The starting design was a 78-residue, three-helix minibinder set against an HU domain-containing protein from an unclassified Prevotella.

Target sequence: MKYTLVMRGNPRYPERSKKAYACAQYEKTLSVDELIDHIVSHGSSFRKGDYKAIISTLAEAMAEMMAEGYKIDLAEMGKFYPTLDCNGADTMAEFNPDKHIKSVKVNWEPGDDFKNLKDKITFREDLTRRLQKDALKADMEKWDK

Starting binder: DKFEKIREKLKEQLERFKKSSKNKKQVKKFEKLFKKFEKNFEKYEKDKKKGKDTALKKLKLVQALAAFLIFMLLVPVD

Computed backbone of the complex, before any changes:
Amino acid sequence: MKYTLVMRGNPRYPERSKKAYACAQYEKTLSVDELIDHIVSHGSSFRKGDYKAIISTLAEAMAEMMAEGYKIDLAEMGKFYPTLDCNGADTMAEFNPDKHIKSVKVNWEPGDDFKNLKDKITFREDLTRRLQKDALKADMEKWDK
Amino acid sequence: DKFEKIREKLKEQLERFKKSSKNKKQVKKFEKLFKKFEKNFEKYEKDKKKGKDTALKKLKLVQALAAFLIFMLLVPVD
Repeated sequence: MKYTLVMRGNPRYPERSKKAYACAQYEKTLSVDELIDHIVSHGSSFRKGDYKAIISTLAEAMAEMMAEGYKIDLAEMGKFYPTLDCNGADTMAEFNPDKHIKSVKVNWEPGDDFKNLKDKITFREDLTRRLQKDALKADMEKWDK
Repeated sequence: DKFEKIREKLKEQLERFKKSSKNKKQVKKFEKLFKKFEKNFEKYEKDKKKGKDTALKKLKLVQALAAFLIFMLLVPVD
């Protein structure tokens, strides 16, 4: 996995020195078609349409069941569940879901295969941001003369 | 009905897999997954026709579909 470095302060303590933090750099976003093509290219007893039919039906059914208030346990893939983003009412008696519930967020608790990814990843710095910063610094030093 | 449509497609997938697969153990696993889906689908249809709450039966169908997908992803052998 590639990453870039960025210097960040702590918003709670802005007077303190900045620290370097890593930002993930993604190769691309795969479409469902691209993912299925990858799976099929490694050998599969199933057709591309077979995978798409199940994935499409799962997506529809999962959204429907979460709207009905269920958590969904998909075993190795993990758990999916809705949570509420809500404003406060002054009292419980004054609570109104149409007014106070702003949105519903879908959360994913990853399954075991997605845990401990750090141990499975070779990290590499994408030097693009640092090289651009060093080039700017070199230009600024040239101007100081 | 999305569950009825996927049921028919799963049946077709199973029949193709039974004819093409060289691995009889994997065919039996796929048959077990389909039988479990069918059993839950029949219960879902029965409750739906009676106008009963189908939520728990739908949840079992969703879980059975995920098991199909996981099987298909983990069994890449021709």

All structures and binding outcomes here were computed, and none was tested experimentally.

Binder helices 1 and 3 lay along the target helix that runs from about D50 to E68. At one end, binder F17, F30 and M72 gathered around the target's loop residue F46. At the other, binder K2 and K58 formed salt bridges with target E64. This design was the first baseline, the best design so far, on which edits were made and against which they were judged.

## Trial 1: L10F/R16S

In binder helix 1, L10 rested on target I54, while R16 paired with target D50 close to the like-charged R47. With L10F/R16S applied, binding was predicted to go down. Neither new residue held a steady contact, and binder K9 took up a salt bridge to D50. That substitute probably could not repay the combined losses.

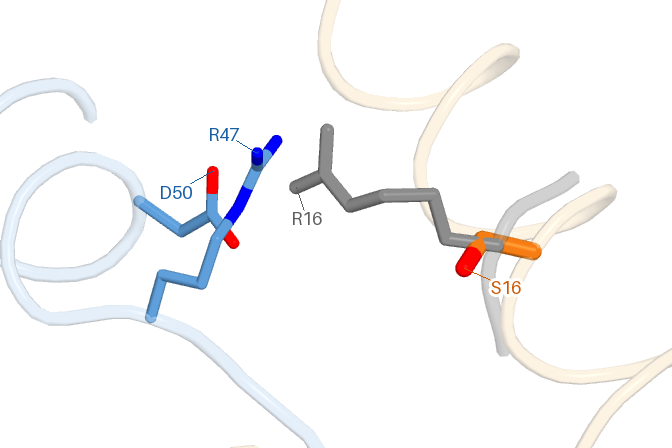
R16S beside target R47 and D50, with the old side chain gray, the new one orange and target residues blue. Only one of the repeated predictions is pictured each time, with dashes for its possible hydrogen bonds; the text follows the consensus of the predictions, so the two can differ.

## Trial 2: A55D/L69Y

In binder helix 3, A55 touched target Y70 and L69 touched target I55. The A55D/L69Y variant showed greatly reduced predicted binding. It could not be placed reliably on the target, so its contacts were unknown. Tyrosine may have crowded the surface around I55, or aspartate may have been repelled by nearby target E68.

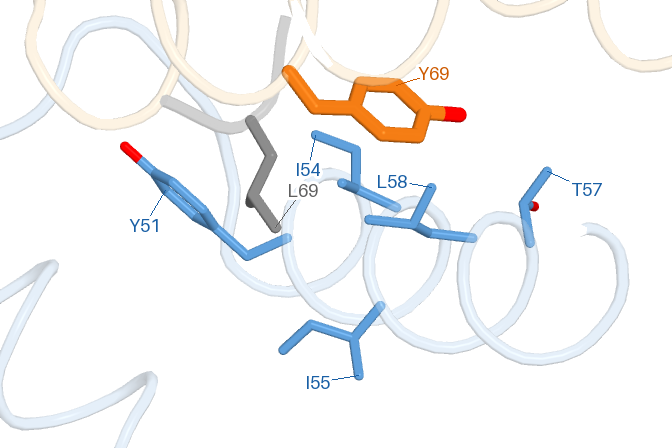
L69Y with target Y51, I54, I55, T57 and L58.

## Trial 3: L56V/Q63M

Binder L56 and Q63, both in helix 3, only grazed target Y70 and D73, respectively. For predicted binding, L56V/Q63M was strongly detrimental. No dependable arrangement of the complex emerged. The slight original contacts did not explain so large a loss, although valine's lower helix propensity may have contributed.

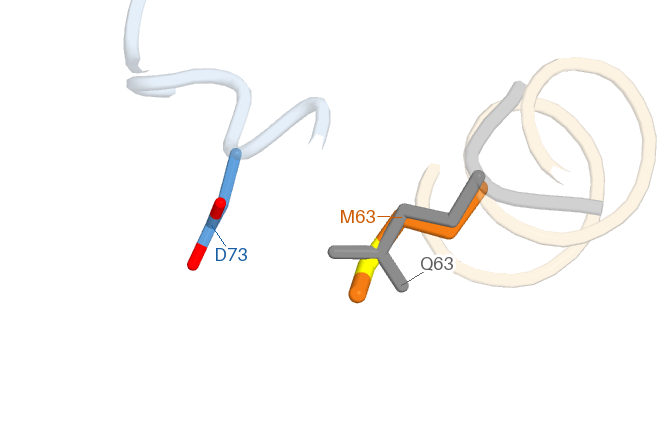
Q63M next to target D73.

## Trial 4: I6V/R16Y

Binder I6, in helix 1, sat against target A53, I54 and T57, and R16 bridged to target D50. Of the baseline and this variant, the better predicted binder was the baseline, by far. V6 no longer reached A53, Y16 merely brushed target S45, and binder K58 lost its bridge to target E64. Binder K9 again paired with D50, apparently without making up for the missing arginine and thinner packing.

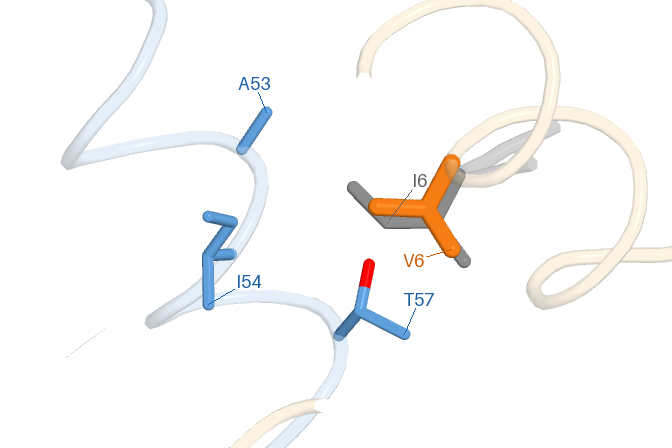
I6V with target A53, I54 and T57.

## Trial 5: L59I/A66L

In binder helix 3, L59 skimmed target M65, Y70, K71 and I72, while A66 met target L74. The computed call for L59I/A66L was weakened binding relative to the baseline. I59 settled onto M65 and Y70, and L66 still met L74, but binder V62 and I70 lost contact with target A61 and E76. The bulkier L66 may have propped the helix away from the surface.

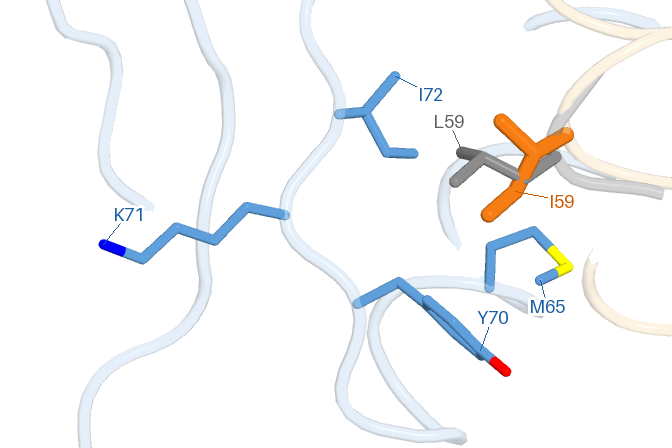
L59I near target M65, Y70, K71 and I72.

## Trial 6: V75K/P76S

In the binder's C-terminal tail, V75 lightly touched target F46 and P76 had no lasting partner. With V75K/P76S applied, binding was expected to stay flat. K75 made no stable contact, S76 lay against F46, and binder L69 gained target I54. These tail positions seemed tolerant of polar residues, but the edits were not kept.

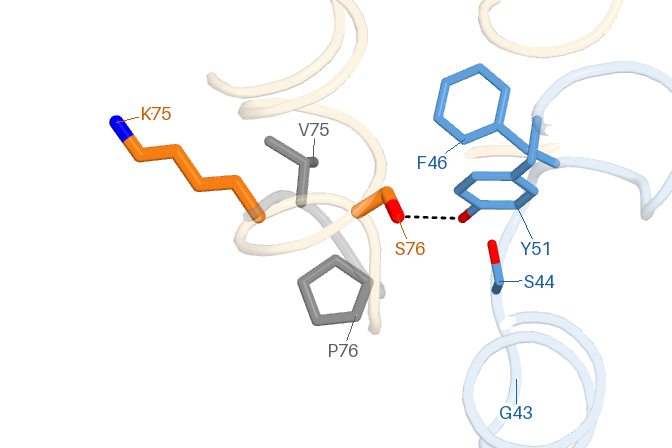
V75K/P76S with target G43, S44, F46 and Y51.

## Trial 7: F17N/M72V

Binder F17, in helix 1, covered target S45 and F46. M72, in helix 3, contacted target F46, D50, Y51 and I54, and its backbone hydrogen-bonded to Y51. The F17N/M72V variant showed much weaker modelled binding. Its position on the target became uncertain. Shrinking two side chains around F46 plausibly dismantled a hydrophobic cluster, though their effects could not be separated.

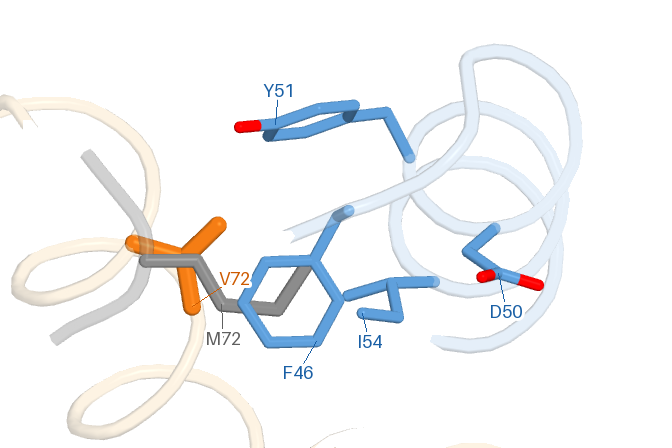
M72V among target F46, D50, Y51 and I54.

## Trial 8: K9W/F68V

Binder K9 (helix 1) and F68 (helix 3) made only glancing contact with target A53 and I54, respectively. K9W/F68V was predicted to be detrimental to binding. W9 hydrogen-bonded to target D50 and lay across D50, A53 and I54, but the binder shifted, and its K2 came off target T57, E60 and A61. The local gain from tryptophan may have come at the cost of the overall fit, as may the removal of F68.

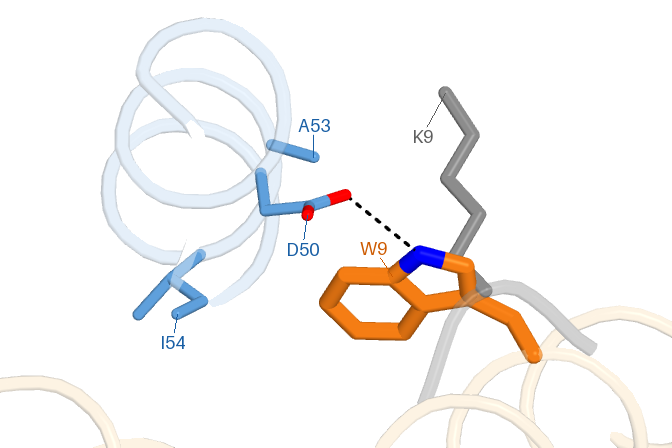
K9W with target D50, A53 and I54.

## Trial 9: I6V/L65M

Binder I6 contacted target A53, I54 and T57, and L65, in helix 3, contacted target T57 and L58. Between the baseline and I6V/L65M, the prediction favored the baseline. M65 retained both partners, whereas V6 retained only T57. As in trial 4, valine seemed too short for this site, although the more flexible methionine could also have carried a cost.

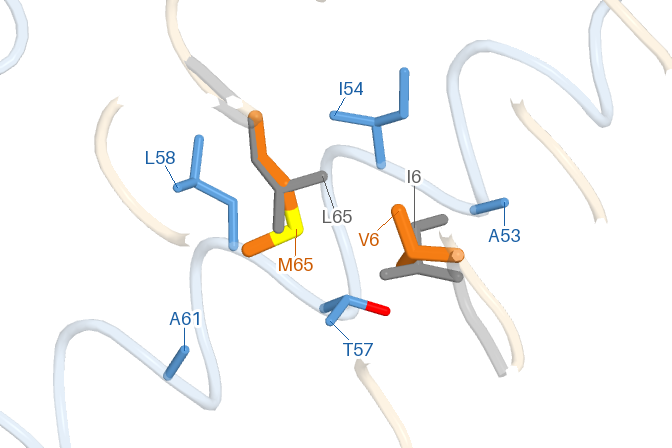
I6V/L65M with target A53, I54, T57, L58 and A61.

## Trial 10: L69Q/L73Y

Binder L69 leaned on target I55, and L73, a turn further along helix 3, on target I39 and Y51. The call for L69Q/L73Y was sharply weakened predicted binding. Q69 touched target I54 instead of I55, while Y73 kept the old partners. A polar amide and a bulky phenol were probably a poor match for this largely nonpolar patch, even though contact persisted.

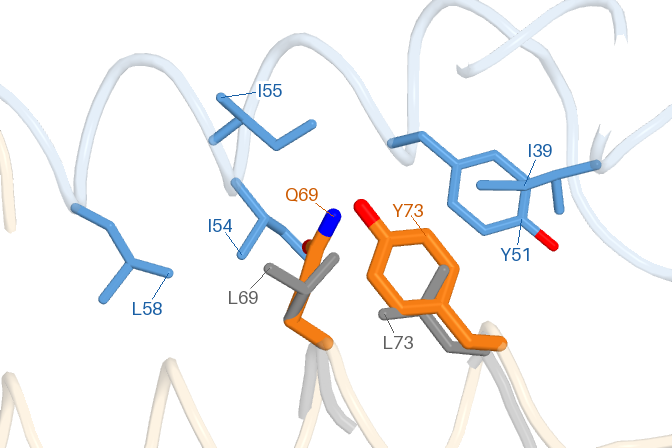
L69Q/L73Y with target I39, Y51, I54, I55 and L58.

## Trial 11: F17R/L69A

Binder F17 lay over target S45 and F46, and L69 against target I55. With F17R/L69A applied, binding was predicted to fall steeply. The complex was too uncertain for contacts to be read. Both edits removed hydrophobic surface: alanine could have left a gap at I55, and arginine put a charge where an aromatic ring had been.

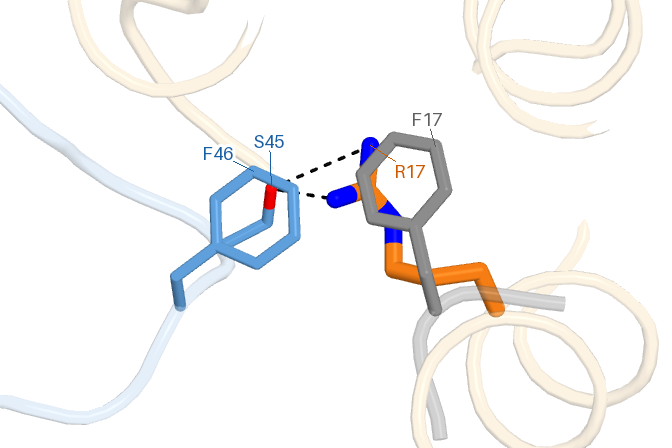
F17R beside target S45 and F46.

## Trial 12: I6L/F17R

Along binder helix 1, I6 met target A53, I54 and T57, and F17 met target S45 and F46. The I6L/F17R variant showed a large drop in computed binding. Both new residues kept those partners, and R17 added hydrogen bonds to S45. However, binder L10 lost target I54, and binder K2 switched its salt bridge from target E64 to E60. The new hydrogen bonds apparently did not compensate for the lost aromatic ring or the altered seating of helix 1.

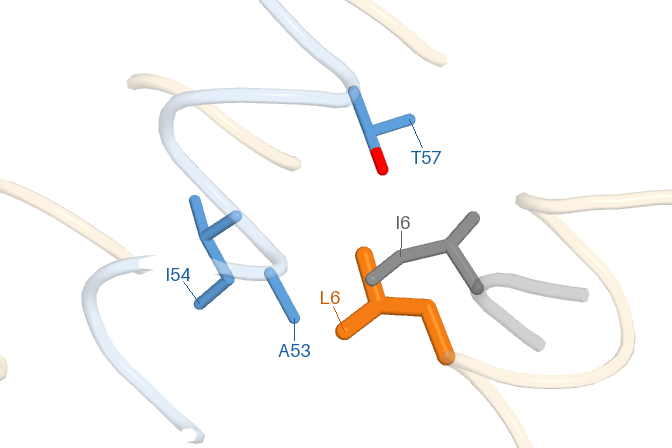
I6L with target A53, I54 and T57.

## Trial 13: V62I/I70Q

In binder helix 3, V62 touched target A61, and I70 touched target E76 and M77. For predicted binding, V62I/I70Q was beneficial, and the variant became the baseline. I62 reached target M62 and M65 as well as A61, and binder L59 closed onto target M65 and Y70. Q70 kept only E76. Isoleucine's extra carbon likely filled space beside the methionines, while glutamine may have suited its acidic neighbor. Neither edit was tested alone.

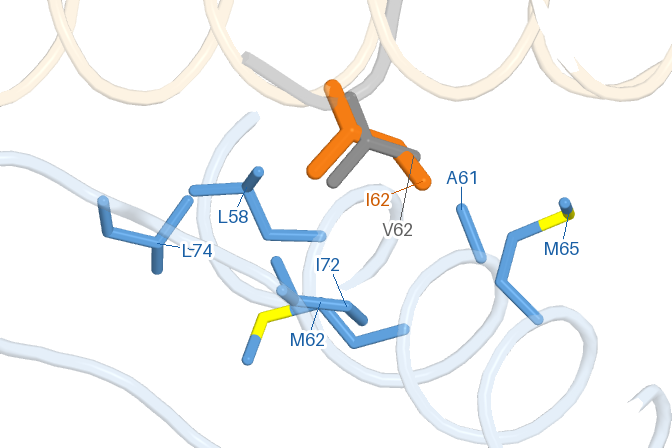
V62I among target L58, A61, M62, M65, I72 and L74.

## Trial 14: Q70H/L74K

Near the end of binder helix 3, Q70 rested on target E76, and binder L74 had no consistent target contact. Of the baseline and the Q70H/L74K variant, the better predicted binder was the variant, which became the new baseline. H70 stayed on E76 and hydrogen-bonded to target D113, which K74 also grazed. Binder V75 settled against target F46. The hydrogen bond and the added positive charge may both have complemented this acidic edge.

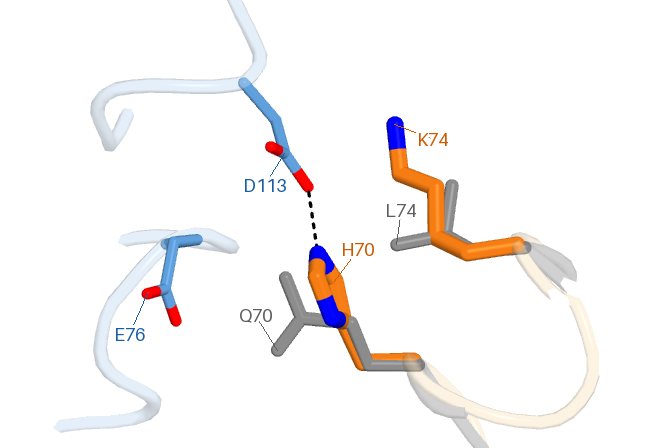
Q70H/L74K with target E76 and D113.

## Trial 15: A55L/L73N

Binder A55 sat by target Y70, and L73 against target I39 and Y51. The computed call for A55L/L73N was weaker binding than the baseline. L55 spread across target M65, E68 and Y70, but N73 scarcely reached I39 and Y51. Binder L59 also left M65 and Y70, and H70 lost its hydrogen bond to target D113. Leucine probably just displaced a neighbor, while asparagine gave up useful packing.

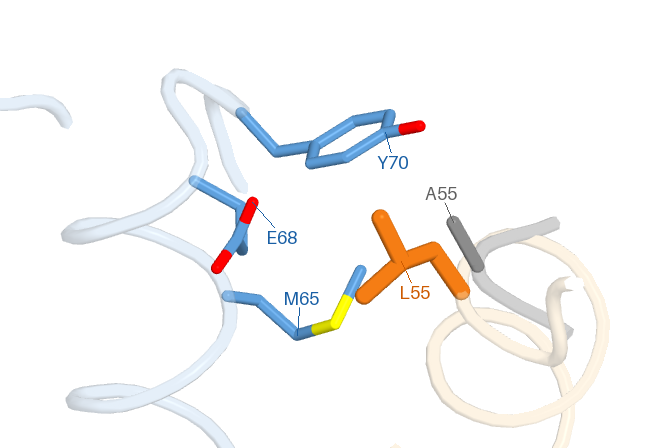
A55L with target M65, E68 and Y70.

## Trial 16: K9I/A55N

Binder K9 just reached target A53, and A55 touched target Y70. With K9I/A55N applied, predicted binding stayed about level, and the baseline was retained. I9 rested on A53, while N55 contacted target M65 and Y70 and hydrogen-bonded to the latter. Binder K58 lost its salt bridge to target E64, which may have offset those gains.

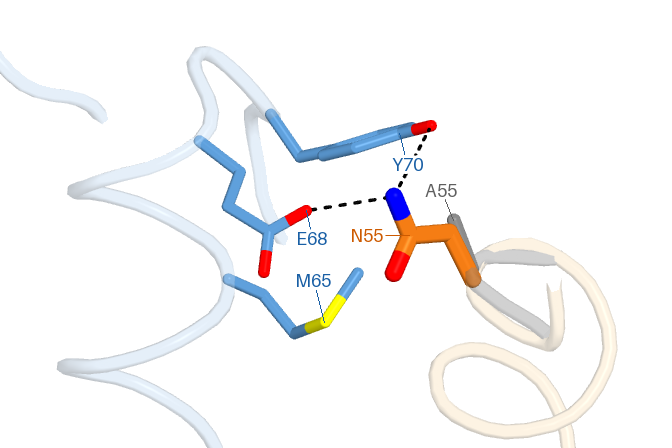
A55N with target M65, E68 and Y70.

## Trial 17: K2R/F17W

In binder helix 1, K2 lay on target E60 and A61 and bridged to E64, while F17 covered target S45 and F46. The K2R/F17W variant showed essentially unchanged predicted binding and was not carried forward. R2 added contact with target T57 and a bridge to E60, W17 kept both loop partners, and binder I62 lost target M62. Preserving the charge at one site and an aromatic ring at the other seemed enough to maintain the interface.

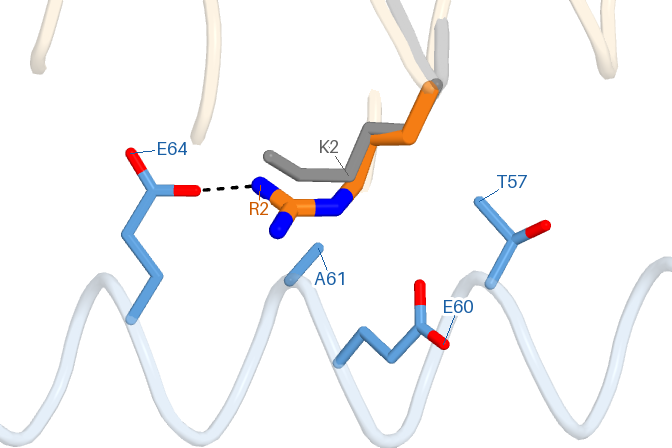
K2R with target T57, E60, A61 and E64.

## The resulting design

The best design overall came from trial 14 and carried V62I/I70H/L74K relative to the start. It was predicted to bind better than the starting design, with a confidently modelled interface.

Final binder: DKFEKIREKLKEQLERFKKSSKNKKQVKKFEKLFKKFEKNFEKYEKDKKKGKDTALKKLKLIQALAAFLHFMLKVPVD

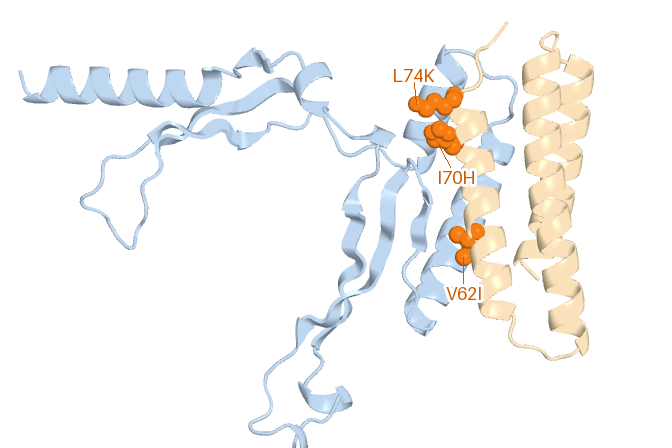
The final complex, with the target pale blue, the binder pale orange and side chains that differ from the start as orange spheres.

Because every trial paired two edits, preferences at single positions remained inferences. The predictions favored a closely fitted hydrophobic face along the target helix: isoleucine at binder positions 6 and 62, leucine at 10, 65, 69 and 73, and a small residue at 66. Around target F46, they favored methionine at binder position 72 and an aromatic residue, phenylalanine or tryptophan, at 17.

At the acidic margins, they favored positive or hydrogen-bonding side chains: binder R16 by target D50, basic residues at binder positions 2 and 58 by target E64, and binder H70 with K74 by target E76 and D113.

The predictions argued against polar replacements at binder positions 17, 69 and 73, a change of size at 69, shortening I6, and the L56V/Q63M pair despite its peripheral appearance. They favored added contacts that left the rest of the interface seated over larger side chains that gained contacts at their neighbors' expense.